Designing a minibinder against a tortoise receptor-type tyrosine-protein phosphatase V-like protein

Target sequence, from Testudinidae and possibly a single domain: MLPAVTRNQSLGPGLEKPLAPPGVSLSSQGSTSTLHAHWKEVAGAGYVVTLYSLEPAALVKNSSEVGGVTNLTYEGLSPGTHYAFVISTVAGPYASPPLRITNWTYPSPVEELSLSNQGQSTSLHASWKGAAASRVNYSGVLLEARSQAWLRNVTVGENCSNITFQGLSPGRQYTLEMAAVAGPYRSPVRTATDWTCEWRPLSCTRLSPEPAVAWAV

Starting binder, 71 residues: SKEIKRIIKALKEEKEGFEHLLKIFEKAIKEGKLSKEELREIKESGKIIEKVFIKEIKEEIKELEEELKKQ

Structure prediction before any mutation:
């Protein structure tokens, strides 16, 4: 937020432009699909407001609001998405400079998370449903299930829907905890658990695992 | 002088955000999916952004840049 630099100027003696509304906020309040905009009333003024998404860039809604309105709720928004809210006061032929703030909706939890040994004794393959509508990253940890010892960090980008963990011990149970990340927000974690095969996996054979290698972050 | 430079940078970023919004308005108008009332409102909103804000922020940046030269 900019320091106390004002753009509102008097038009001359006895005339004043409307001021931008004080106390402007934009918050999802933990929601994946709504944003709540709030501001303090400016006496004698109406408002012009806009909500738009940043990536992808798209108008959500532009509207004029009468005096006395001090909040709006935007519904049907995409999860894990960065939005901008712009507001100006209007009074007759005069308008304030617009004020712009941004925030994110919360990302949705990872869906269809699975962890499978795919016939391997020293690797596990994780996969999940790719996020079609939002530009989220994924963050998680791989743990040994019995001890809960932290083994690996996972960080992957928005276009990735699977990863393979190498260098694991045979016959051990592992748990993957995974969250979607959008801006400063994380989804609730989802978990998946599986065993690596024993060192002699008669029923767990894999000839050519798909290449995707986990690395520490 | 460091604070002045920081303020100038923030103002330029804010100006870019509003210029981006004007392009979004242009795209929405071109796509032809807006009602007659929505078109009127979006054009009024664009006038406020262009004439009231971008002009004023440019002037403020210019004034701060001149102040920086004195230091």
């Amino acid at each position: 937020m900019l320091p106390a630099v004002t753009r509102n100027q008097s038009l001359g003696p006895g005339l004043e432009k409307p001021l931008a509304p004080p106390g402007v906020s934009l918050s999802s309040q933990g929601s994946t699909s709504t944003l709540h905009a709030h501001w303090k009333e400016v006496a004698g003024a109406g408002y012009v407001v806009t909500l738009y998404s940043l990536e992808p860039a798209a108008l959500v809604k532009n509207s004029s609001e009468v005096g006395g309105v001090t909040n709006l709720t935007y519904e049907g928004l995409s999860p894990g998405t960065h939005y901008a809210f712009v507001i100006s006061t209007v009074a007759g032929p005069y308008a304030s400079p617009p004020l712009r703030i941004t925030n994110w909706t919360y990302p949705s939890p990872v869906e269809e998370l699975s962890l499978s040994n795919q016939g391997q004794s020293t690797s596990l393959h994780a996969s999940w449903k790719g996020a079609a509508a939002s530009r989220v990253n994924y963050s998680g940890v791989l743990l040994e299930a019995r001890s809960q010892a932290w083994l690996r960090n996972v960080t992957v980008g928005e276009n990735c829907s699977n990863i393979t963990f190498q260098g694991l011990s045979p016959g051990r149970q592992y748990t993957l905890e995974m969250a979607a990340v959008a801006g400063p927000y994380r989804s609730p974690v989802r978990t998946a658990t599986d065993w690596t095969c024993e060192w002699r996996p008669l029923s767990c054979t894999r000839l050519s695992p798909e290449p995707a290698v986990a690395w520490a972050v | 002088s460091k604070e002045i430079k920081r303020i100038i940078k923030a103002l330029k970023e804010e100006k870019e955000g509003f210029e981006h919004l004007l392009k979004i308005f242009e795209k929405a108008i071109k796509e032809g999916k807006l009602s007659k009332e929505e078109l009127r409102e979006i054009k009024e909103s664009g006038k406020i952004i262009e004439k009231v804000f971008i002009k004023e922020i440019k002037e403020e940046i210019k004034e701060l840049e001149e102040e920086l030269k004195k230091q």

The site centres on target strands bearing Val48, Thr50, Tyr52, Leu59, Asn62, Val86 and Arg100, plus the loop stretch Ala95 to Pro98. The binder's first helix lays Phe18, Leu21, Ile24 and Phe25 against the strands, while its second helix reaches target Asn62 and that loop. All structures and binding effects described here are computed predictions, not measurements.

1. What happens when binder Ile7 changes to Ala and Glu41 to Met? Result: Predicted binding is essentially unchanged. Met41, in the second helix, settles against target Ser63 and Ser64, which glutamate only brushes, but binder Gly17 loses its backbone hydrogen bond to target Tyr52. Ala7 has no lasting contact. The starting sequence remains the working design.

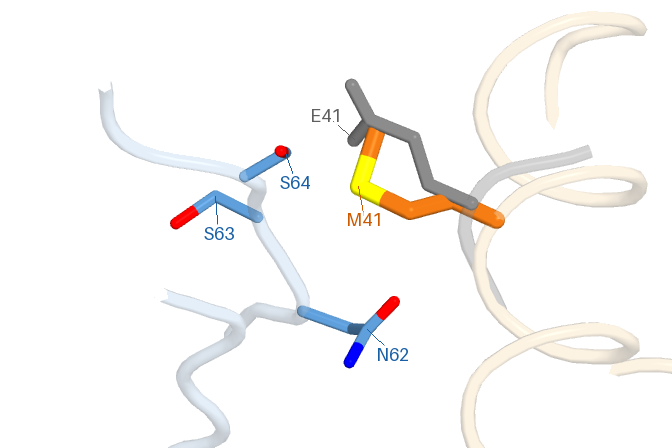
Binder Glu41 to Met beside target Asn62, Ser63 and Ser64, with the old side chain gray, the new one orange and target residues blue. Dashes in these pictures mark polar contacts in a single prediction; the description keeps to bonds found in a majority of the models.

2. What follows from His20 to Phe, Phe25 to Tyr and Glu41 to Leu? Result: The modelled interaction gets much stronger. In the first helix, Phe20 covers target Tyr52, Leu54 and Ala57, a largely nonpolar patch that histidine hardly reaches, and Tyr25 adds a hydrogen bond to target Thr50. Leu41 rests on target Val48 and Asn62 through Ser64. No single replacement can be credited, and all three enter the working design.

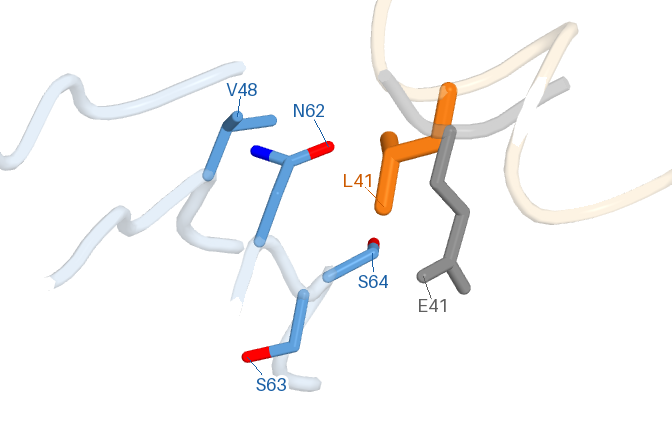
Binder Glu41 to Leu beside target Val48, Asn62, Ser63 and Ser64.

3. How does the second helix take Ile42 to Phe, Glu56 to Phe and Glu60 to Tyr? Result: The set is predicted to weaken binding greatly and is dropped. Beforehand, the Ile42 backbone hydrogen-bonds to target Asn62, and both glutamates graze target Arg7. Removing negative charge near arginine may hurt, but there is no reliable bound structure to check.

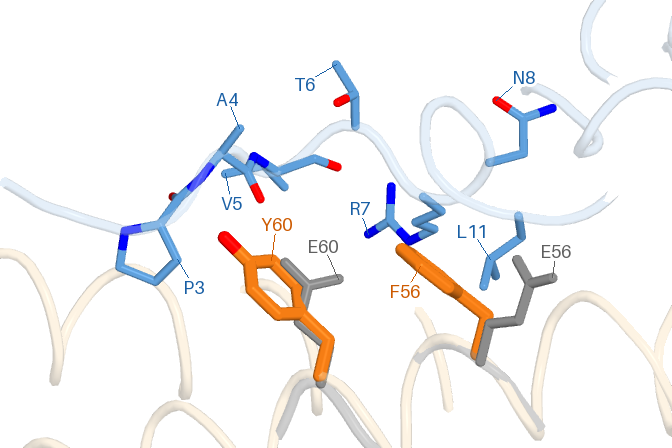
Binder Glu56 to Phe and Glu60 to Tyr, overlaid on the earlier pose near target Val5, Arg7 and Leu11.

4. What about Ser45 to His and Phe53 to Thr, in the same helix? Result: Modelled binding weakens, so neither stays. Position 45 trades a hydrogen bond with target Asn62 for contact with target Val48. The small Thr53 keeps target Pro98 but loses the ring's contacts with Arg7 and Pro97, and the binder moves.

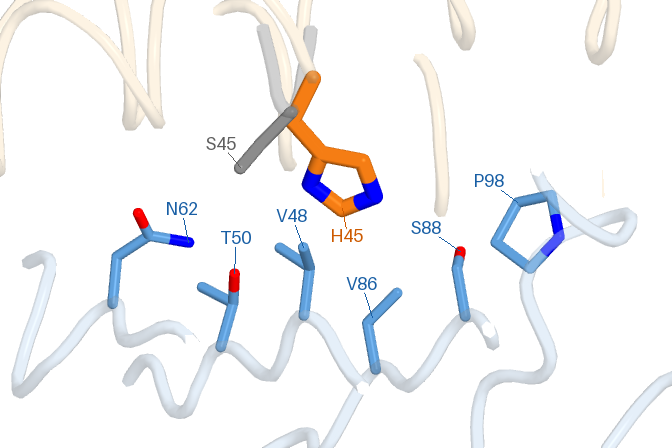
Binder Ser45 to His near target Val48, Thr50 and Asn62.

5. What do Ile4 to Leu, Phe20 to Ile and Leu41 to Tyr do? Result: Predicted binding becomes far weaker, and the working design stands. Ile4 is peripheral, whereas Phe20 and Leu41 sit on the target's Tyr52 and Val48 patches. Losing one ring or accommodating another could be costly, though the variant cannot be placed with confidence.

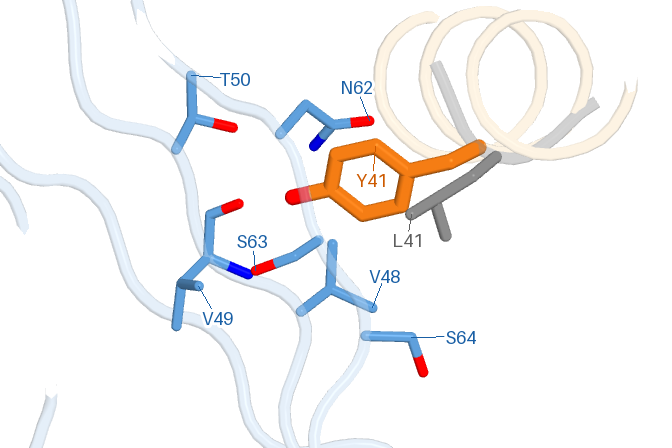
Binder Leu41 to Tyr, overlaid on the earlier pose near target Val48, Asn62 and Ser64.

6. How do Glu3 to Leu, Ile49 to Asp and Phe53 to Ile fare? Result: They sharply weaken the modelled interaction and are discarded. Glu3 has no stable contact, but Ile49 and Phe53 both lean on target Pro98. A carboxylate and a ringless side chain may suit that nonpolar surface poorly; no dependable pose emerges to confirm it.

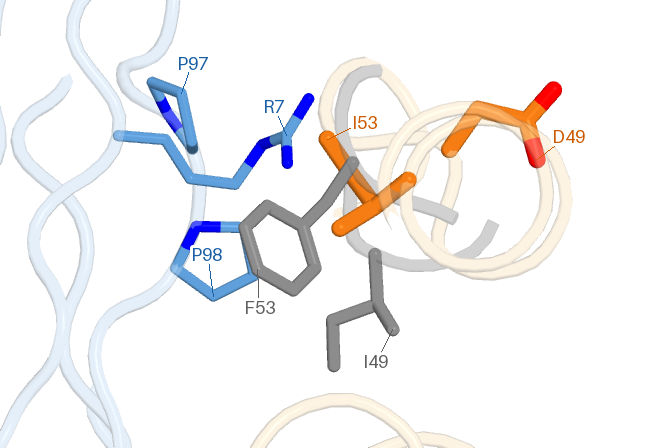
Binder Phe53 to Ile and Ile49 to Asp near target Arg7, Pro97 and Pro98.

7. What comes of Gly17 to Ser and Phe53 to Tyr? Result: The pair is predicted to strengthen binding and joins the working design. Ser17, in the first helix, lies against target Arg100, which glycine scarcely meets. Tyr53 gives up target Arg7 but keeps Pro97 and Pro98, consistent with the way aromatic rings stack on proline. Either replacement could be responsible.

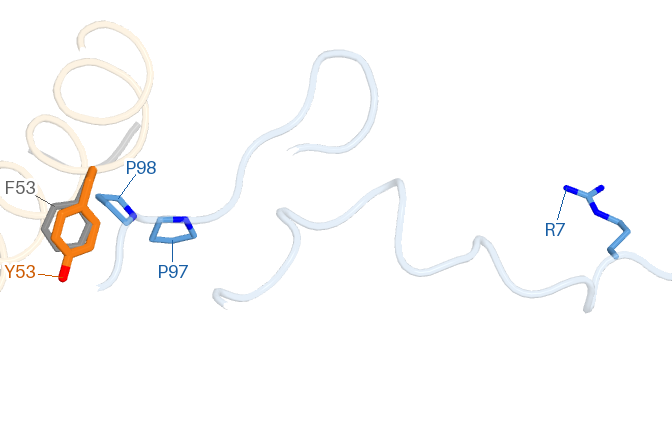
Binder Phe53 to Tyr beside target Arg7, Pro97 and Pro98.

8. How does the first helix respond to Leu21 to Phe, Ile24 to Thr and Tyr25 to Phe? Result: The modelled interaction gets much weaker, and none is kept. The binder shifts, with Phe21 additionally reaching target Thr50. The smaller, polar Thr24 only skims target Tyr52, Ala57 and Leu59, where isoleucine fits closely. Phe25 gains target Leu59 but lacks the hydroxyl to bond with Thr50. These losses plausibly outweigh the gains.

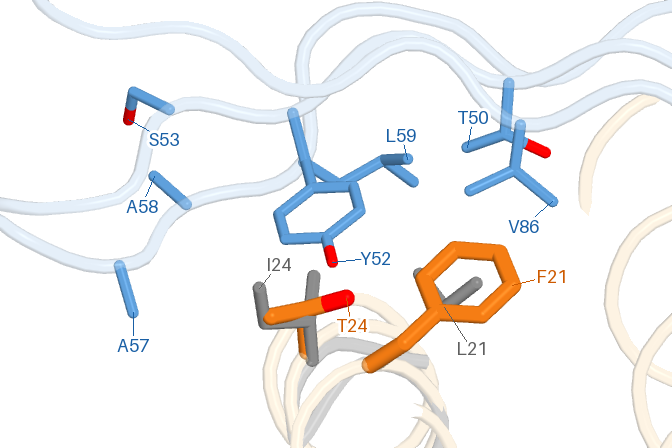
Binder Ile24 to Thr and Leu21 to Phe near target Thr50, Tyr52, Leu59 and Val86.

9. What is the effect of Leu34 to Trp, Ile42 to Ser and Ile48 to Phe? Result: Predicted binding strengthens, and all three carry forward. From the binder's loop, Trp34 reaches target Leu59 and Val60, whereas leucine holds no contact. Phe48 extends from target Ala95 onto Ser96. As the pose adjusts, Ser42 hydrogen-bonds to target Asn62 in place of the earlier backbone bond, and binder Ser45 loses its own bond there. Broader aromatic coverage may explain the gain.

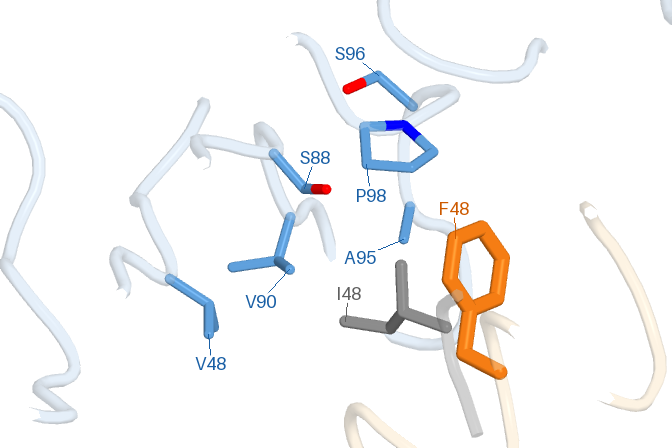
Binder Ile48 to Phe near target Ala95, Ser96 and Pro98.

10. What if Glu14 changes to Tyr, Phe18 to Met and Ser45 to Ala? Result: This is predicted to weaken binding, so the working design stays. Tyr14 and binder Tyr53 gain hydrogen bonds to the target's loop backbone, and Ala45 gives up only a glancing contact. Met18, however, loses the ring's packing against target Val86, which perhaps matters more than the new bonds.

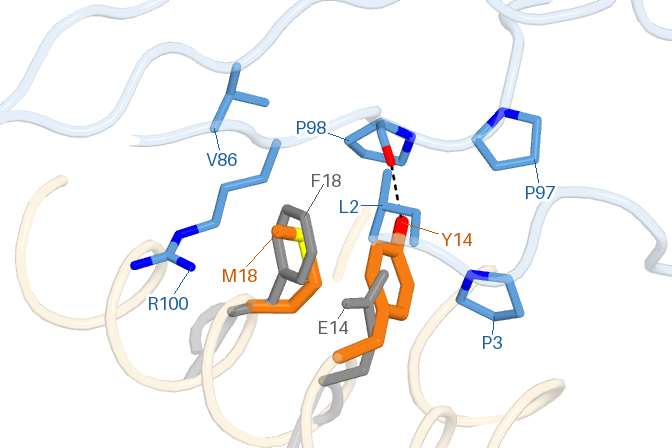
Binder Phe18 to Met and Glu14 to Tyr near target Leu2, Val86, Pro98 and Arg100.

11. Where do Ile24 to Met, Leu41 to Ile and Ile49 to Lys lead? Result: Modelled binding is far weaker, and the set is rejected. Met24 loses target Ala57, Ile41 loses target Val48, and Lys49 brings a charge against target Ser88. The binder also slips off target Leu54 and Val60, suggesting a disturbance that spreads beyond the replaced positions.

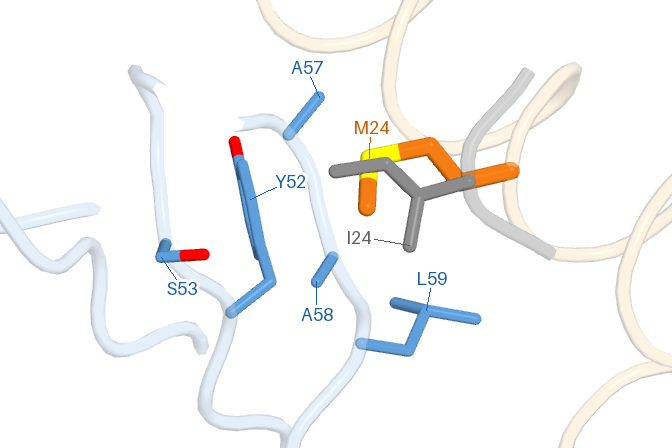
Binder Ile24 to Met beside target Tyr52, Ala57, Ala58 and Leu59.

12. How do Ser17 to Val and Ser42 to Gln compare with the serines? Result: They weaken predicted binding greatly, so both serines remain. Val17 still meets target Arg100, but Gln42 exchanges the hydrogen bond with target Asn62 for contact with Leu59. Binder Phe18, Phe20 and Trp34 each lose some packing, perhaps because the larger side chains displace the helices.

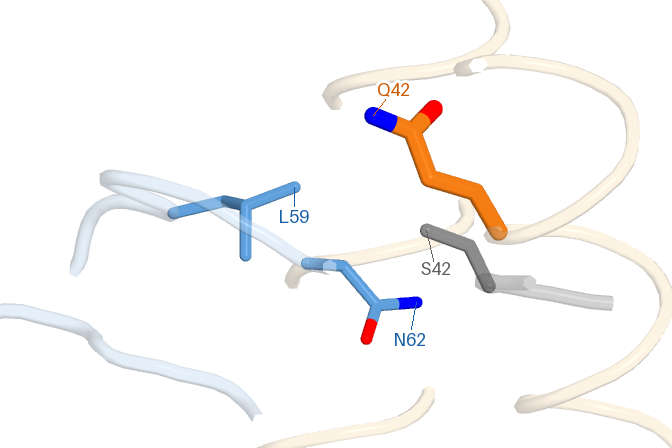
Binder Ser42 to Gln near target Leu59 and Asn62.

13. What follows from Leu41 to Thr, Ile49 to Phe and Tyr53 to Met? Result: The modelled interaction weakens sharply, and none is adopted. Leu41 normally covers the target's Val48 patch and Tyr53 its Pro97 and Pro98, with Ile49 at the edge. Without a trustworthy pose for the variant, the cause stays unresolved.

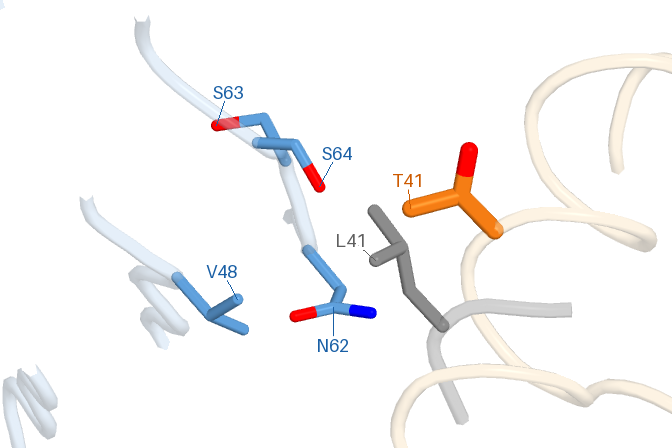
Binder Leu41 to Thr near target Val48, Asn62, Ser63 and Ser64.

14. What do Leu11 to Glu and Leu41 to Val bring? Result: Predicted binding holds about level, leaving the working design in place. Position 11 has no persistent contact either way. The shorter Val41 retains only target Asn62, so leucine's reach to Val48, Ser63 and Ser64 appears dispensable here.

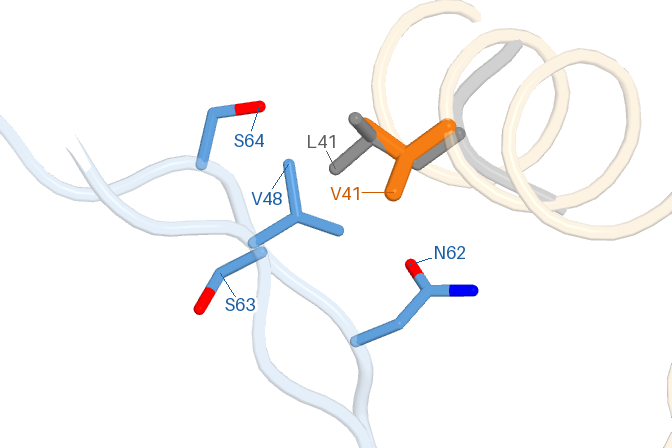
Binder Leu41 to Val near target Val48, Asn62, Ser63 and Ser64.

15. What about Glu37 to Leu and Glu38 to Asp, early in the second helix? Result: The modelled interaction is much the same, and neither is retained. Leu37 drops a faint contact with target Ser64. Asp38 hydrogen-bonds with target Asn62, where glutamate simply rests, while binder Leu41 leaves target Val48. These changes may be minor or may cancel.

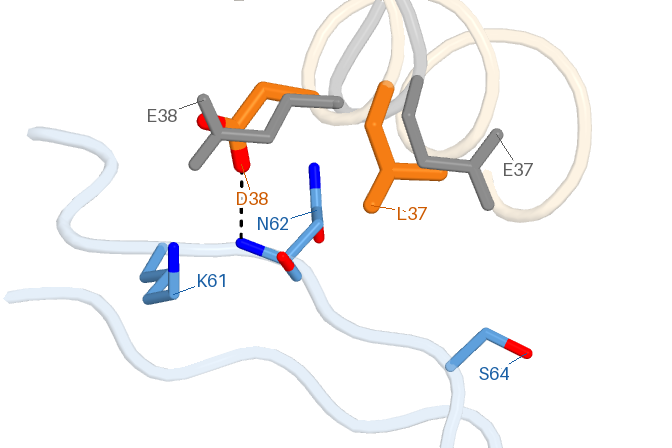
Binder Glu38 to Asp and Glu37 to Leu near target Lys61, Asn62 and Ser64.

16. How do Phe20 to Val, Glu38 to Leu and Phe48 to His fare? Result: They are predicted to weaken binding greatly and are set aside. Val20 falls short of target Leu54, Leu38 moves from target Asn62 to Val48, and His48 leaves target Ala95 and Ser96 for the prolines. In the altered pose, binder Phe18 loses target Val86 and Pro98. New polar contacts from binder Glu14 and Ser17 apparently cannot compensate.

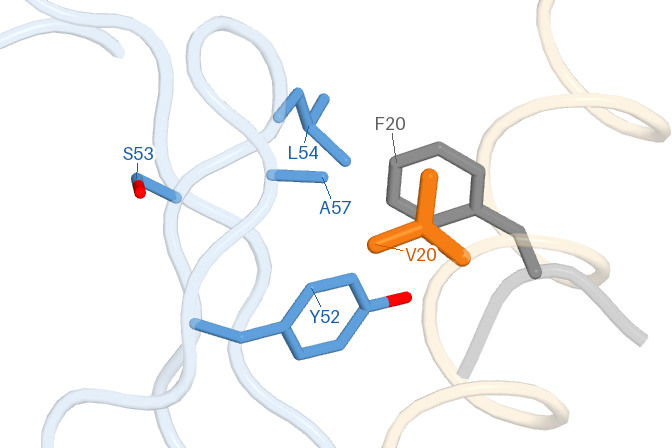
Binder Phe20 to Val beside target Tyr52, Leu54 and Ala57.

The best overall is design 9, which includes the replacements from designs 2 and 7. Its modelled interface is confident, and it is predicted to bind far more strongly than the start.

Final binder: SKEIKRIIKALKEEKESFEFLLKIYEKAIKEGKWSKEELRLSKESGKFIEKVYIKEIKEEIKELEEELKKQ

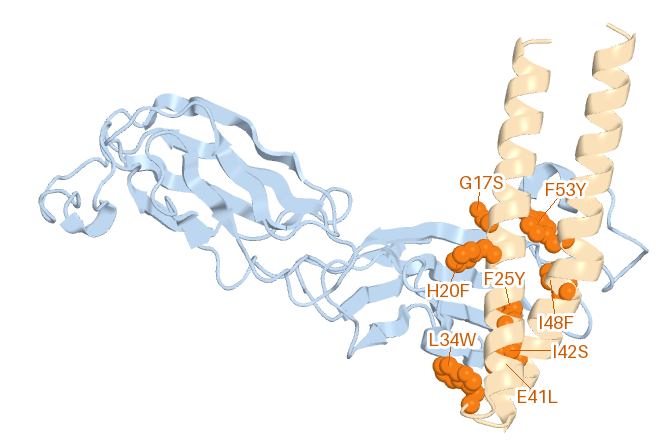
The final complex, with the target pale blue, the binder pale orange and side chains that differ from the start as orange spheres.

The predictions favor a broad nonpolar face on the binder's first helix: Phe18 on target Val86 and Pro98, and Phe20, Leu21 and Ile24 around target Tyr52, with binder Tyr25 offering a hydroxyl to target Thr50. They also favor aromatic rings elsewhere: Trp34 on target Leu59 and Val60, and Phe48 and Tyr53 along the target's Ala95 to Pro98 loop. Small serines suit binder positions 17 and 42, facing target Arg100 and Asn62, while position 41 accepts aliphatic leucine or valine.

The predictions disfavor combinations that remove the rings at binder positions 18, 20 or 53, replace Ile24, put charge at 49, or enlarge both serines. Extra hydrogen bonds do not reliably make up for lost packing. Because the replacements come in groups, each single-position preference remains an inference.